# Swapping side chains on a minibinder against a folate pathway pyrophosphokinase

The target was 2-amino-4-hydroxy-6-hydroxymethyldihydropteridine pyrophosphokinase, an enzyme of folate biosynthesis. The site was a largely hydrophobic stretch of loops, flanked by strands and helices.

Target: MAETYIGLGSNLGDRLEHLCRALDRLDSSCAVKKVSSLYETEPVDDAGPYEFLNAVVLVETSLPPRELLCFLHEIEDERERVRRSRNEPRTLDLDILLYDQWIVREQDLVIPHPRLHQRRFVLAPLAELAPSLQHPVFGVAVGKLEELLQVGGTVKPVAQQWWKR

Starting binder: SDEEEEELIKKVREYAYAALKEALGEEVAEEEKEEPGVDKFSPEQIRKLIEALKEDIERKKRKGVSDRIISVLEYIVDQLESFLRMIER

Computed backbone of the complex, before any changes:
């Protein structure tokens, strides 16, 4: 079994519904162990004008990284089909942030997530769950990475225990 | 083959930190059970690590080391450069 941290984000439509259904699907094939608070964040880069809801979850899985990525894409596709039937923009993102202490660099599969240390909307919820967890490349605790980050937008927790199994 | 992948990743990480240690001239690693994080080093020390890693990568390319190992090492360099930019602004 591997411990993996998954980043979740939704910026359009019923954002909370998309996140909750994603966790239901994750828990059906993996064991969801910890769920961060729900954070509301400003869009980064050119992601559009809408605010995101973001969270991080810890799961245990027997899926290797490639299979886990495929499973996450399947979940995203399921929510996208619901989105298109309602004529709404795309709204669910799932990212592998960390997979044990592995370093993986393959086409379209990169672990640790290459921008994890640059994104407050990732670091804040991740540090909530595991402040002492070390980044596999830097050997720096996630809580320290959050302290070192000088930019990355404003985040604020808006809900705890927002997902019920 | 999952054990082979885990061993490869472990060796690449050990190489990165060993290269860091050598570049810094540090002898403190014997007392610590874990390698120090790069946040304990100055930007100049991190630059020396990056330079040493880039030189080692080029040497490994000339020796015909597999593309997979080279890709992971290049990823480590890219990440260290990103960290350096983060702390320097």
């Amino acid at each position: 079994m591997a411990e993996t941290y998954i980043g979740l984000g939704s910026n359009l439509g019923d954002r909370l519904e998309h996140l909750c259904r994603a966790l239901d699907r994750l828990d059906s094939s993996c064991a969801v162990k910890k769920v961060s608070s729900l954070y509301e964040t400003e869009p980064v880069d050119d992601a559009g004008p809408y605010e995101f809801l973001n969270a991080v979850v810890l799961v245990e899985t027997s899926l290797p990284p490639r299979e886990l990525l495929c499973f996450l894409h399947e979940i995203e596709d399921e929510r996208e089909r619901v989105r298109r039937s309602r004529n709404e923009p795309r709204t669910l993102d799932l990212d592998i942030l960390l997979y044990d202490q592995w370093i993986v660099r393959e086409q379209d599969l990169v672990i640790p997530h290459p921008r994890l240390h640059q994104r407050r909307f990732v670091l804040a919820p991740l540090a909530e769950l595991a402040p002492s967890l070390q980044h596999p490349v830097f050997g720096v605790a996630v809580g320290k990475l959050e302290e070192l980050l000088q930019v990355g937008g404003t985040v604020k927790p808006v809900a705890q225990q927002w997902w019920k199994r | 083959s999952d054990e082979e992948e885990e061993e490869l990743i472990k060796k690449v990480r050990e190489y990165a930190y060993a290269a860091l240690k050598e570049a810094l001239g540090e002898e403190v690693a014997e007392e610590e059970k874990e390698e120090p994080g790069v946040d304990k080093f100055s930007p100049e020390q991190i630059r020396k690590l990056i330079e040493a890693l880039k030189e080692d990568i080029e040497r490994k390319k000339r020796k015909g080391v597999s593309d997979r190992i080279i890709s992971v090492l290049e990823y480590i360099v890219d990440q260290l450069e990103s960290f350096l930019r983060m702390i320097e602004r």

All structures and changes in binding here came from computation, with nothing measured.

The binder had 89 residues, so every residue below numbered 100 or higher is the target's. Initially, binder helix 3 laid Tyr75 against target Ile103, Arg105 and Val110, and gathered Gln79, Leu80 and Phe83 around target Phe138. Each mutant was built on the best binder so far, the working design, and compared with it.

## Tyr17→Leu, Gly37→Tyr, Leu80→Gly

This mutant was predicted to bind far less tightly than the working design. It had no reliable placement, leaving only the old contacts as clues. Glycine removed the side chain that Leu80 had rested on target Phe138 and may have loosened helix 3, while Tyr37 may have crowded the same target loop.

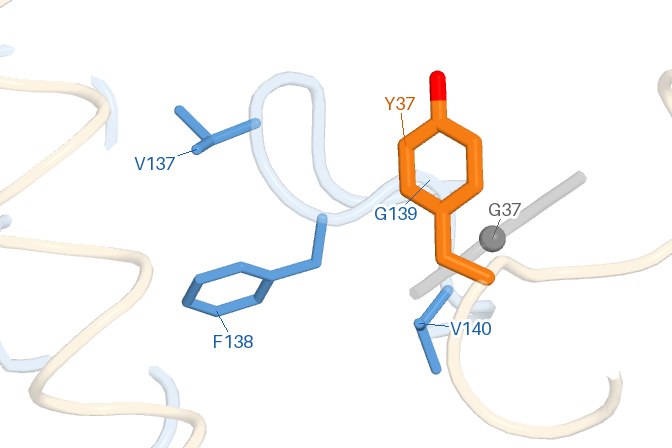
Gly37→Tyr near target Phe138, Gly139 and Val140, with the old residue gray, the new one orange and the target's residues blue. In every panel, a dashed line is a polar contact in that particular model; the text goes by what most predictions agree on, which may be fewer bonds.

## Ile9→Leu, Tyr75→Lys, Met86→Ser, Arg89→His

For predicted binding, these swaps were a large step backward. No convincing complex emerged. Tyr75 had covered a hydrophobic patch and hydrogen-bonded to the backbone of target Pro112. Lysine probably suited that spot poorly, bringing a positive charge toward target Arg105.

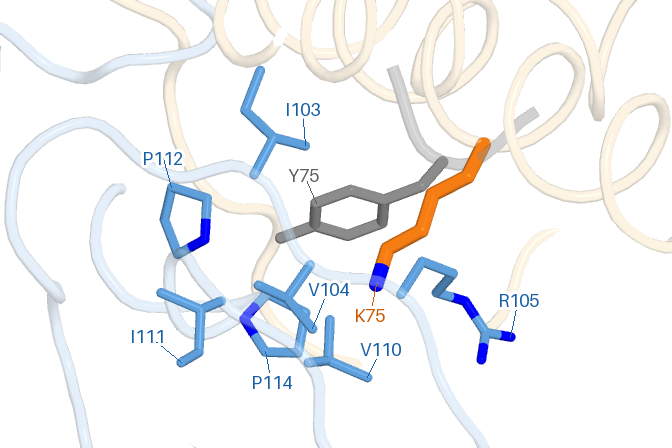
Tyr75→Lys, overlaid on the earlier pose, beside target Ile103, Arg105, Val110 and Pro112.

## Gly37→Asn, Tyr75→Phe, Met86→Leu

With these swaps in place, computed binding fell. Phe75 still lay on the patch but lacked the hydroxyl for bonding to target Pro112. Leu86 kept target Leu149 and lost His117, while Asn37 stayed peripheral. Either loss could have contributed.

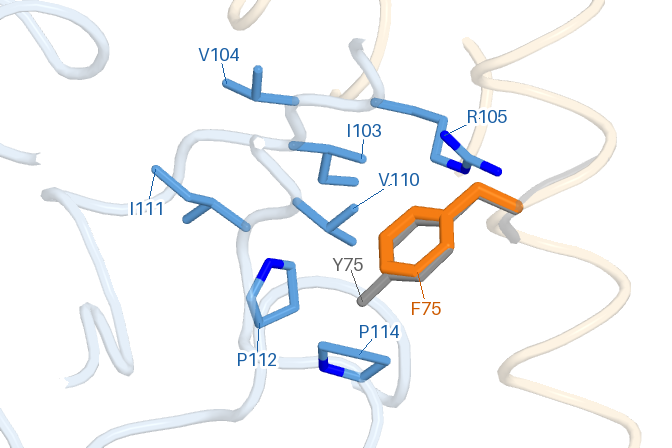
Tyr75→Phe among target Ile103, Arg105, Val110 and Pro112.

## Arg13→Gln, Glu34→Asp, Phe83→Glu

The modelled complex was much weaker than the working design's, and its geometry was uncertain. Phe83 had nestled among target Phe138, Leu145 and Leu148, where burying a carboxylate would likely be costly. Arg13's hydrogen bond to the backbone of target Pro136 was also at risk.

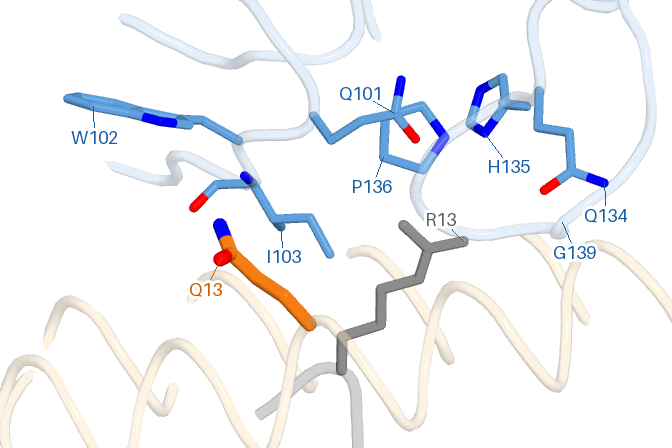
Arg13→Gln, superimposed on the earlier pose, near target His135, Pro136 and Gly139.

## Asp39→Gln, Tyr75→Asn, Leu80→Lys

This combination was a major setback for predicted binding. The binder found no dependable position. Both Tyr75 and Leu80 had met nonpolar target surface, which a small amide and a charged amine would probably cover poorly.

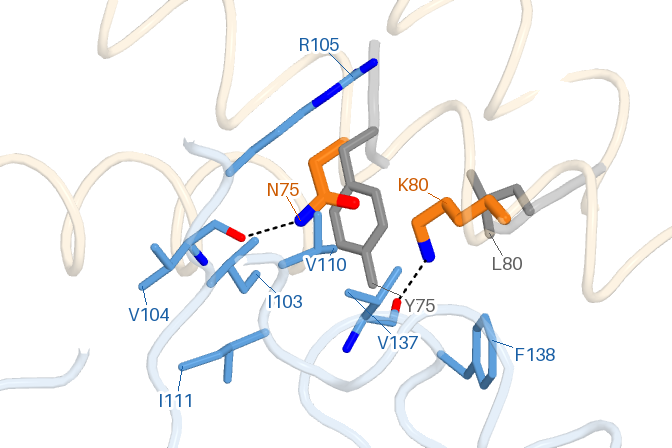
Tyr75→Asn and Leu80→Lys with target Ile103, Arg105, Val110 and Phe138.

## Ile9→Leu, Lys10→Arg, Tyr17→Leu, Gln79→Gly

Expected binding dropped sharply with these four swaps. Leu9 lost isoleucine's contacts with target Trp102 and Ile103. Gly79 gave up a hydrogen bond to the backbone of target Pro114 and only grazed Phe138. Lost packing and a floppier helix were both plausible causes.

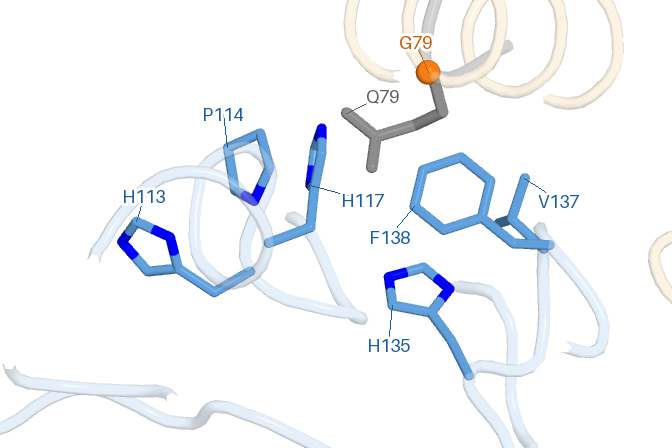
Gln79→Gly facing target Pro114, His117 and Phe138.

## Ile9→Trp, Tyr75→Trp, Phe83→Gln, Arg89→Tyr

This mutant was computed to hold the target far more weakly than the working design. Its placement was unresolved. The tryptophans may have been too bulky around target Ile103, and Gln83 replaced a ring in a hydrophobic cluster with a polar group.

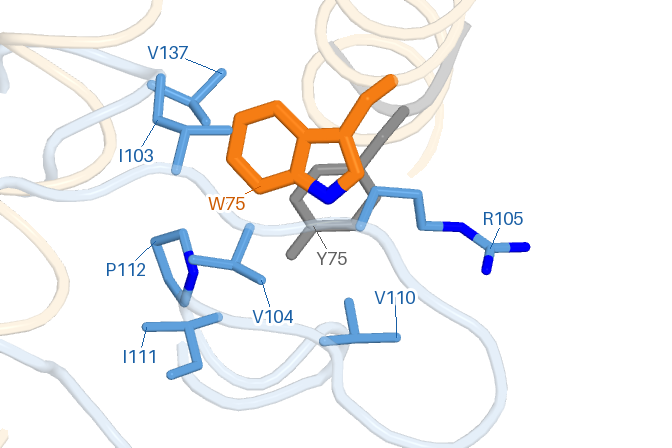
Tyr75→Trp, laid over the earlier pose, beside target Ile103, Arg105 and Pro112.

## Glu5→Asp, Arg59→Glu, Gln79→Thr

In terms of predicted binding, this set was a step backward. Thr79 touched target Val137 and Phe138 but no longer reached Pro114, and the other two positions made no lasting contact. Threonine's short, β-branched side chain may have suited both the gap and the helix less well.

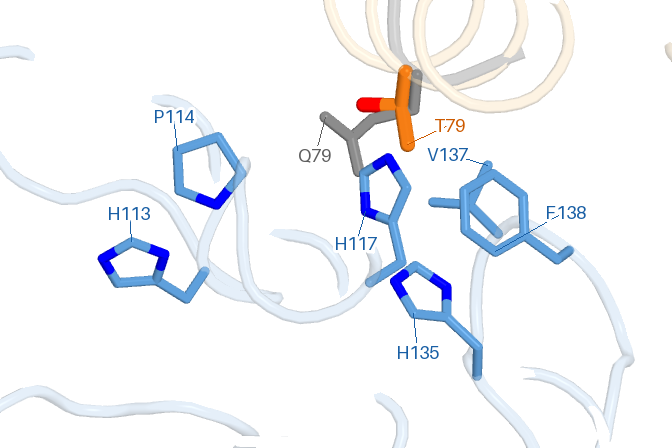
Gln79→Thr near target Pro114, Val137 and Phe138.

## Arg13→Lys, Tyr17→Leu, Glu34→Tyr

With this trio, modelled binding stayed about level, and the swaps were not kept. Lys13 preserved the hydrogen bond to the backbone of target Pro136, suggesting that either long donor could serve. Positions 17 and 34 had no stable target contact before or after.

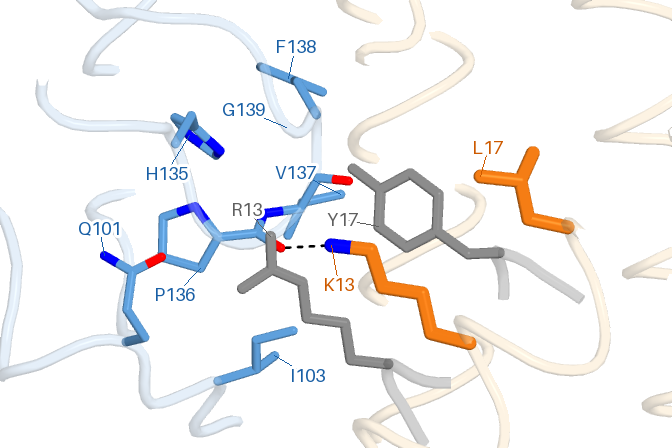
Arg13→Lys and Tyr17→Leu with target Pro136, Val137 and Phe138.

## Tyr17→Asn, Ala23→Lys, Asp78→Glu, Met86→Leu

This mutant was predicted to bind more tightly, and all four swaps entered the working design. Glu78 formed a salt bridge with target Arg105, plausibly because it reached farther than aspartate. Lys23 gained packing against target Trp102, while Asn17 made no steady contact. Leu86 only brushed target His117 and Leu149, where methionine had packed. The new contacts seemed the likelier source of the gain, though neither was tested alone.

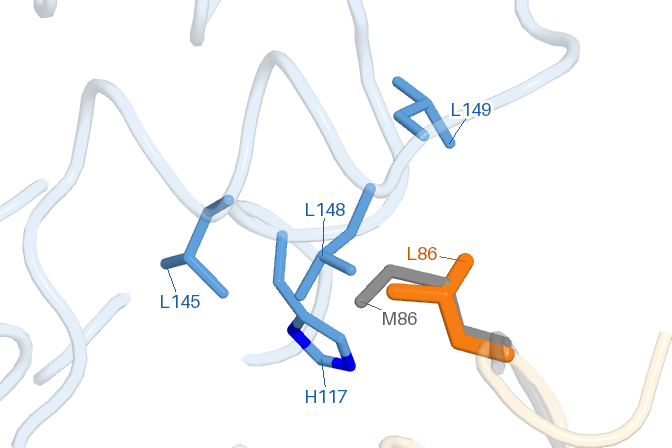
Met86→Leu beside target His117, Leu148 and Leu149.

## Glu74→Leu, Gln79→Leu, Ser82→Ala, Phe83→Leu

Against the new working design, these swaps were a heavy loss in computed binding. No trustworthy pose remained. They removed the side chains that hydrogen-bonded to target Pro114, His117 and Gln118 and shrank Phe83, perhaps more than helix 3 could absorb at once.

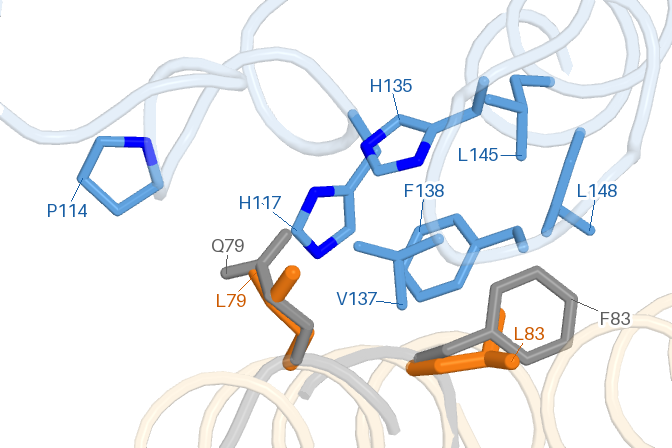
Gln79→Leu and Phe83→Leu with target Pro114, Phe138, Leu145 and Leu148.

## Ala18→Phe, Asp39→Tyr, Leu86→Asn

With these changes, predicted binding fell steeply. The binder could not be placed with confidence. Ala18 had skimmed target Ile103 and Asp39 had leaned on Val140, so large rings may not have fitted. Asn86 also put a polar group near target Leu149.

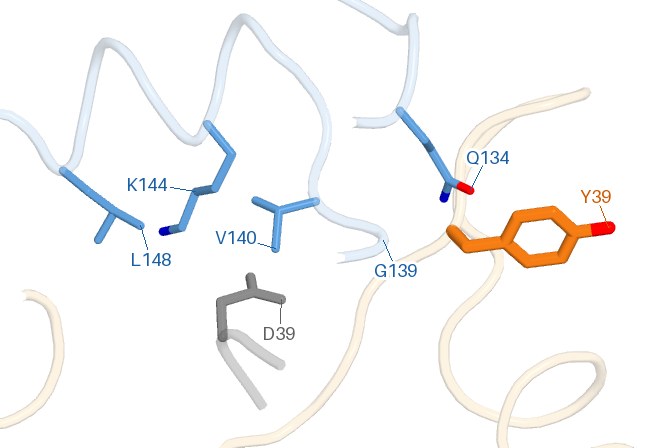
Asp39→Tyr, overlaid on the earlier pose, near target Gly139, Val140 and Lys144.

## Ala18→Tyr, Glu34→His, Ser82→Leu

This complex was modelled as less tight than the working design's. Leu82 rested against target His117 but forfeited serine's hydrogen bonds to His117 and Gln118. Neither Tyr18 nor His34 engaged the target, and new packing between Leu86 and target Leu149 apparently did not compensate.

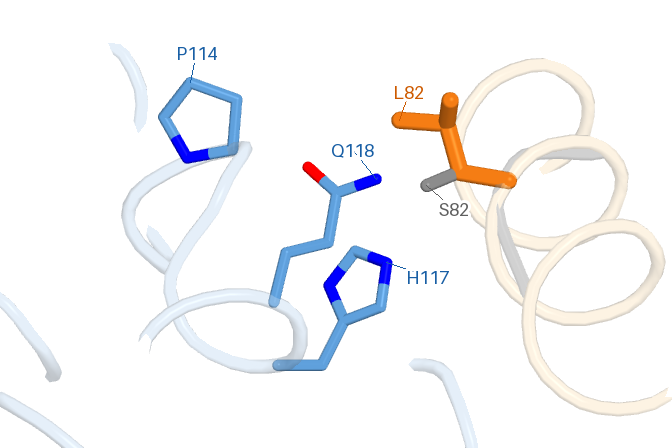
Ser82→Leu beside target Pro114, His117 and Gln118.

## Glu5→Ile, Phe41→Asp, Gln79→Leu

For predicted binding, these swaps were an improvement, and all three were carried forward. Leu79 lost the bond to target Pro114 but kept Val137 and Phe138, suitable partners for a nonpolar side chain. Ile5 and Asp41 made no steady target contact.

The binder also shifted. Val38 and Asp39 in helix 2 released target Phe138 and Val140, while in helix 1 Val12 met Val137 and Arg13 settled against Phe138 and Gly139. Gln79→Leu had already appeared in a much poorer mutant, so its value probably depended on the accompanying residues.

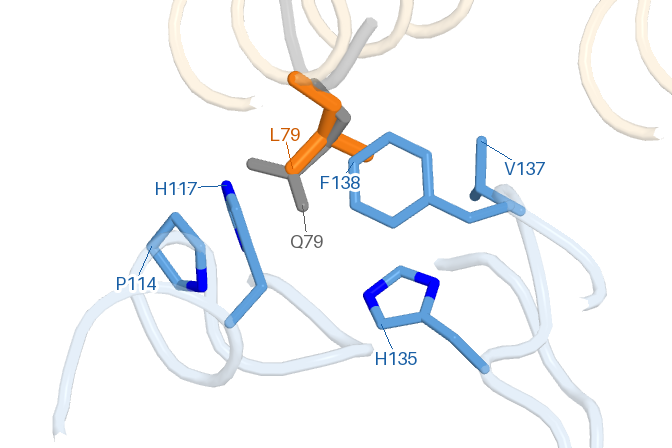
Gln79→Leu facing target Pro114, Val137 and Phe138.

## Ala16→Ser, Val28→Ile, Val72→Ile

Computed binding held roughly steady with these conservative swaps, so the working design stayed as it was. Ser16 sat against target Phe138 as alanine had. Position 28 remained off the interface, and position 72 lost only a glancing touch with target Arg105.

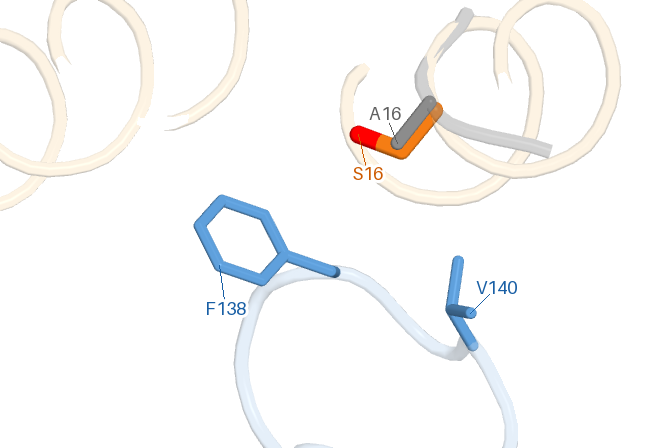
Ala16→Ser beside target Phe138 and Val140.

## Ile9→Tyr, Arg13→Tyr, Asn17→Ile, Leu20→Trp

This mutant was predicted to bind far less tightly than the working design. Ile9 had contacted target Ile103, Arg13 and Asn17 had hydrogen-bonded to the backbone at Pro136 and Gly139, and Leu20 had lain against Val140, Lys144 and Leu148. None of the replacements held a contact. The binder moved, bringing its Leu8 and Lys11 onto the target, apparently a poor exchange.

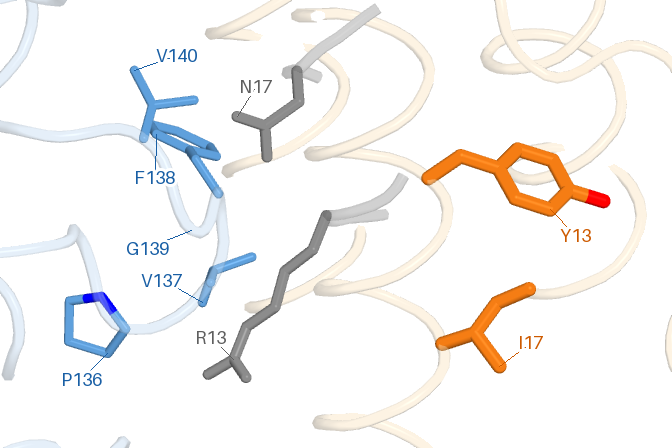
Arg13→Tyr and Asn17→Ile near target Pro136, Phe138 and Gly139.

## The best design

The best design overall combined Glu5→Ile, Tyr17→Asn, Ala23→Lys, Phe41→Asp, Asp78→Glu, Gln79→Leu and Met86→Leu. It was predicted to bind better than the start, with a confidently modelled interface.

Final binder: SDEEIEELIKKVREYANAALKEKLGEEVAEEEKEEPGVDKDSPEQIRKLIEALKEDIERKKRKGVSDRIISVLEYIVELLESFLRLIER

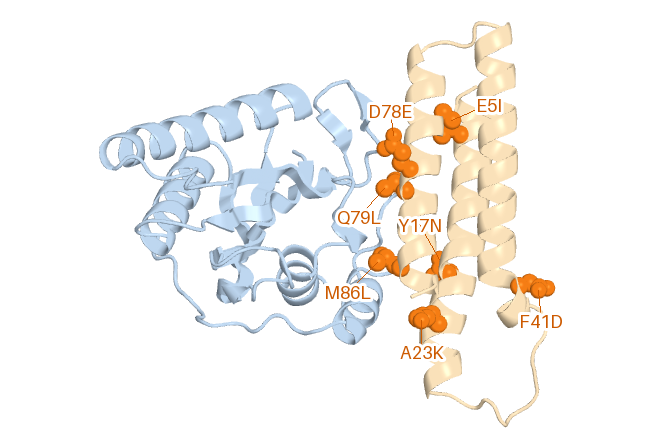
The final complex, with the target pale blue, the binder pale orange and side chains that differ from the start as orange spheres.

## What this target wants from a binder

On binder helix 3, the predictions favored tyrosine at 75 for packing and a bond to target Pro112, glutamate at 78 opposite Arg105, and a small hydrogen-bonding residue at 82 beside His117. They also favored nonpolar Leu79, Phe83 and Leu86 across target Val137, Phe138, Leu148 and Leu149.

In the final pose, helix 1 shared the load. The favored pattern was aliphatic side chains at 9, 12 and 20, a small residue at 16, and hydrogen-bond donors at 13 and 17 facing the target's loop backbone.

Designs fared worse in prediction when they replaced Tyr75, put glycine in helix 3, made positions 80, 83 or 86 polar, or added bulky aromatics to the contact face of helix 1. Since every mutant carried several swaps, these preferences remain inferences.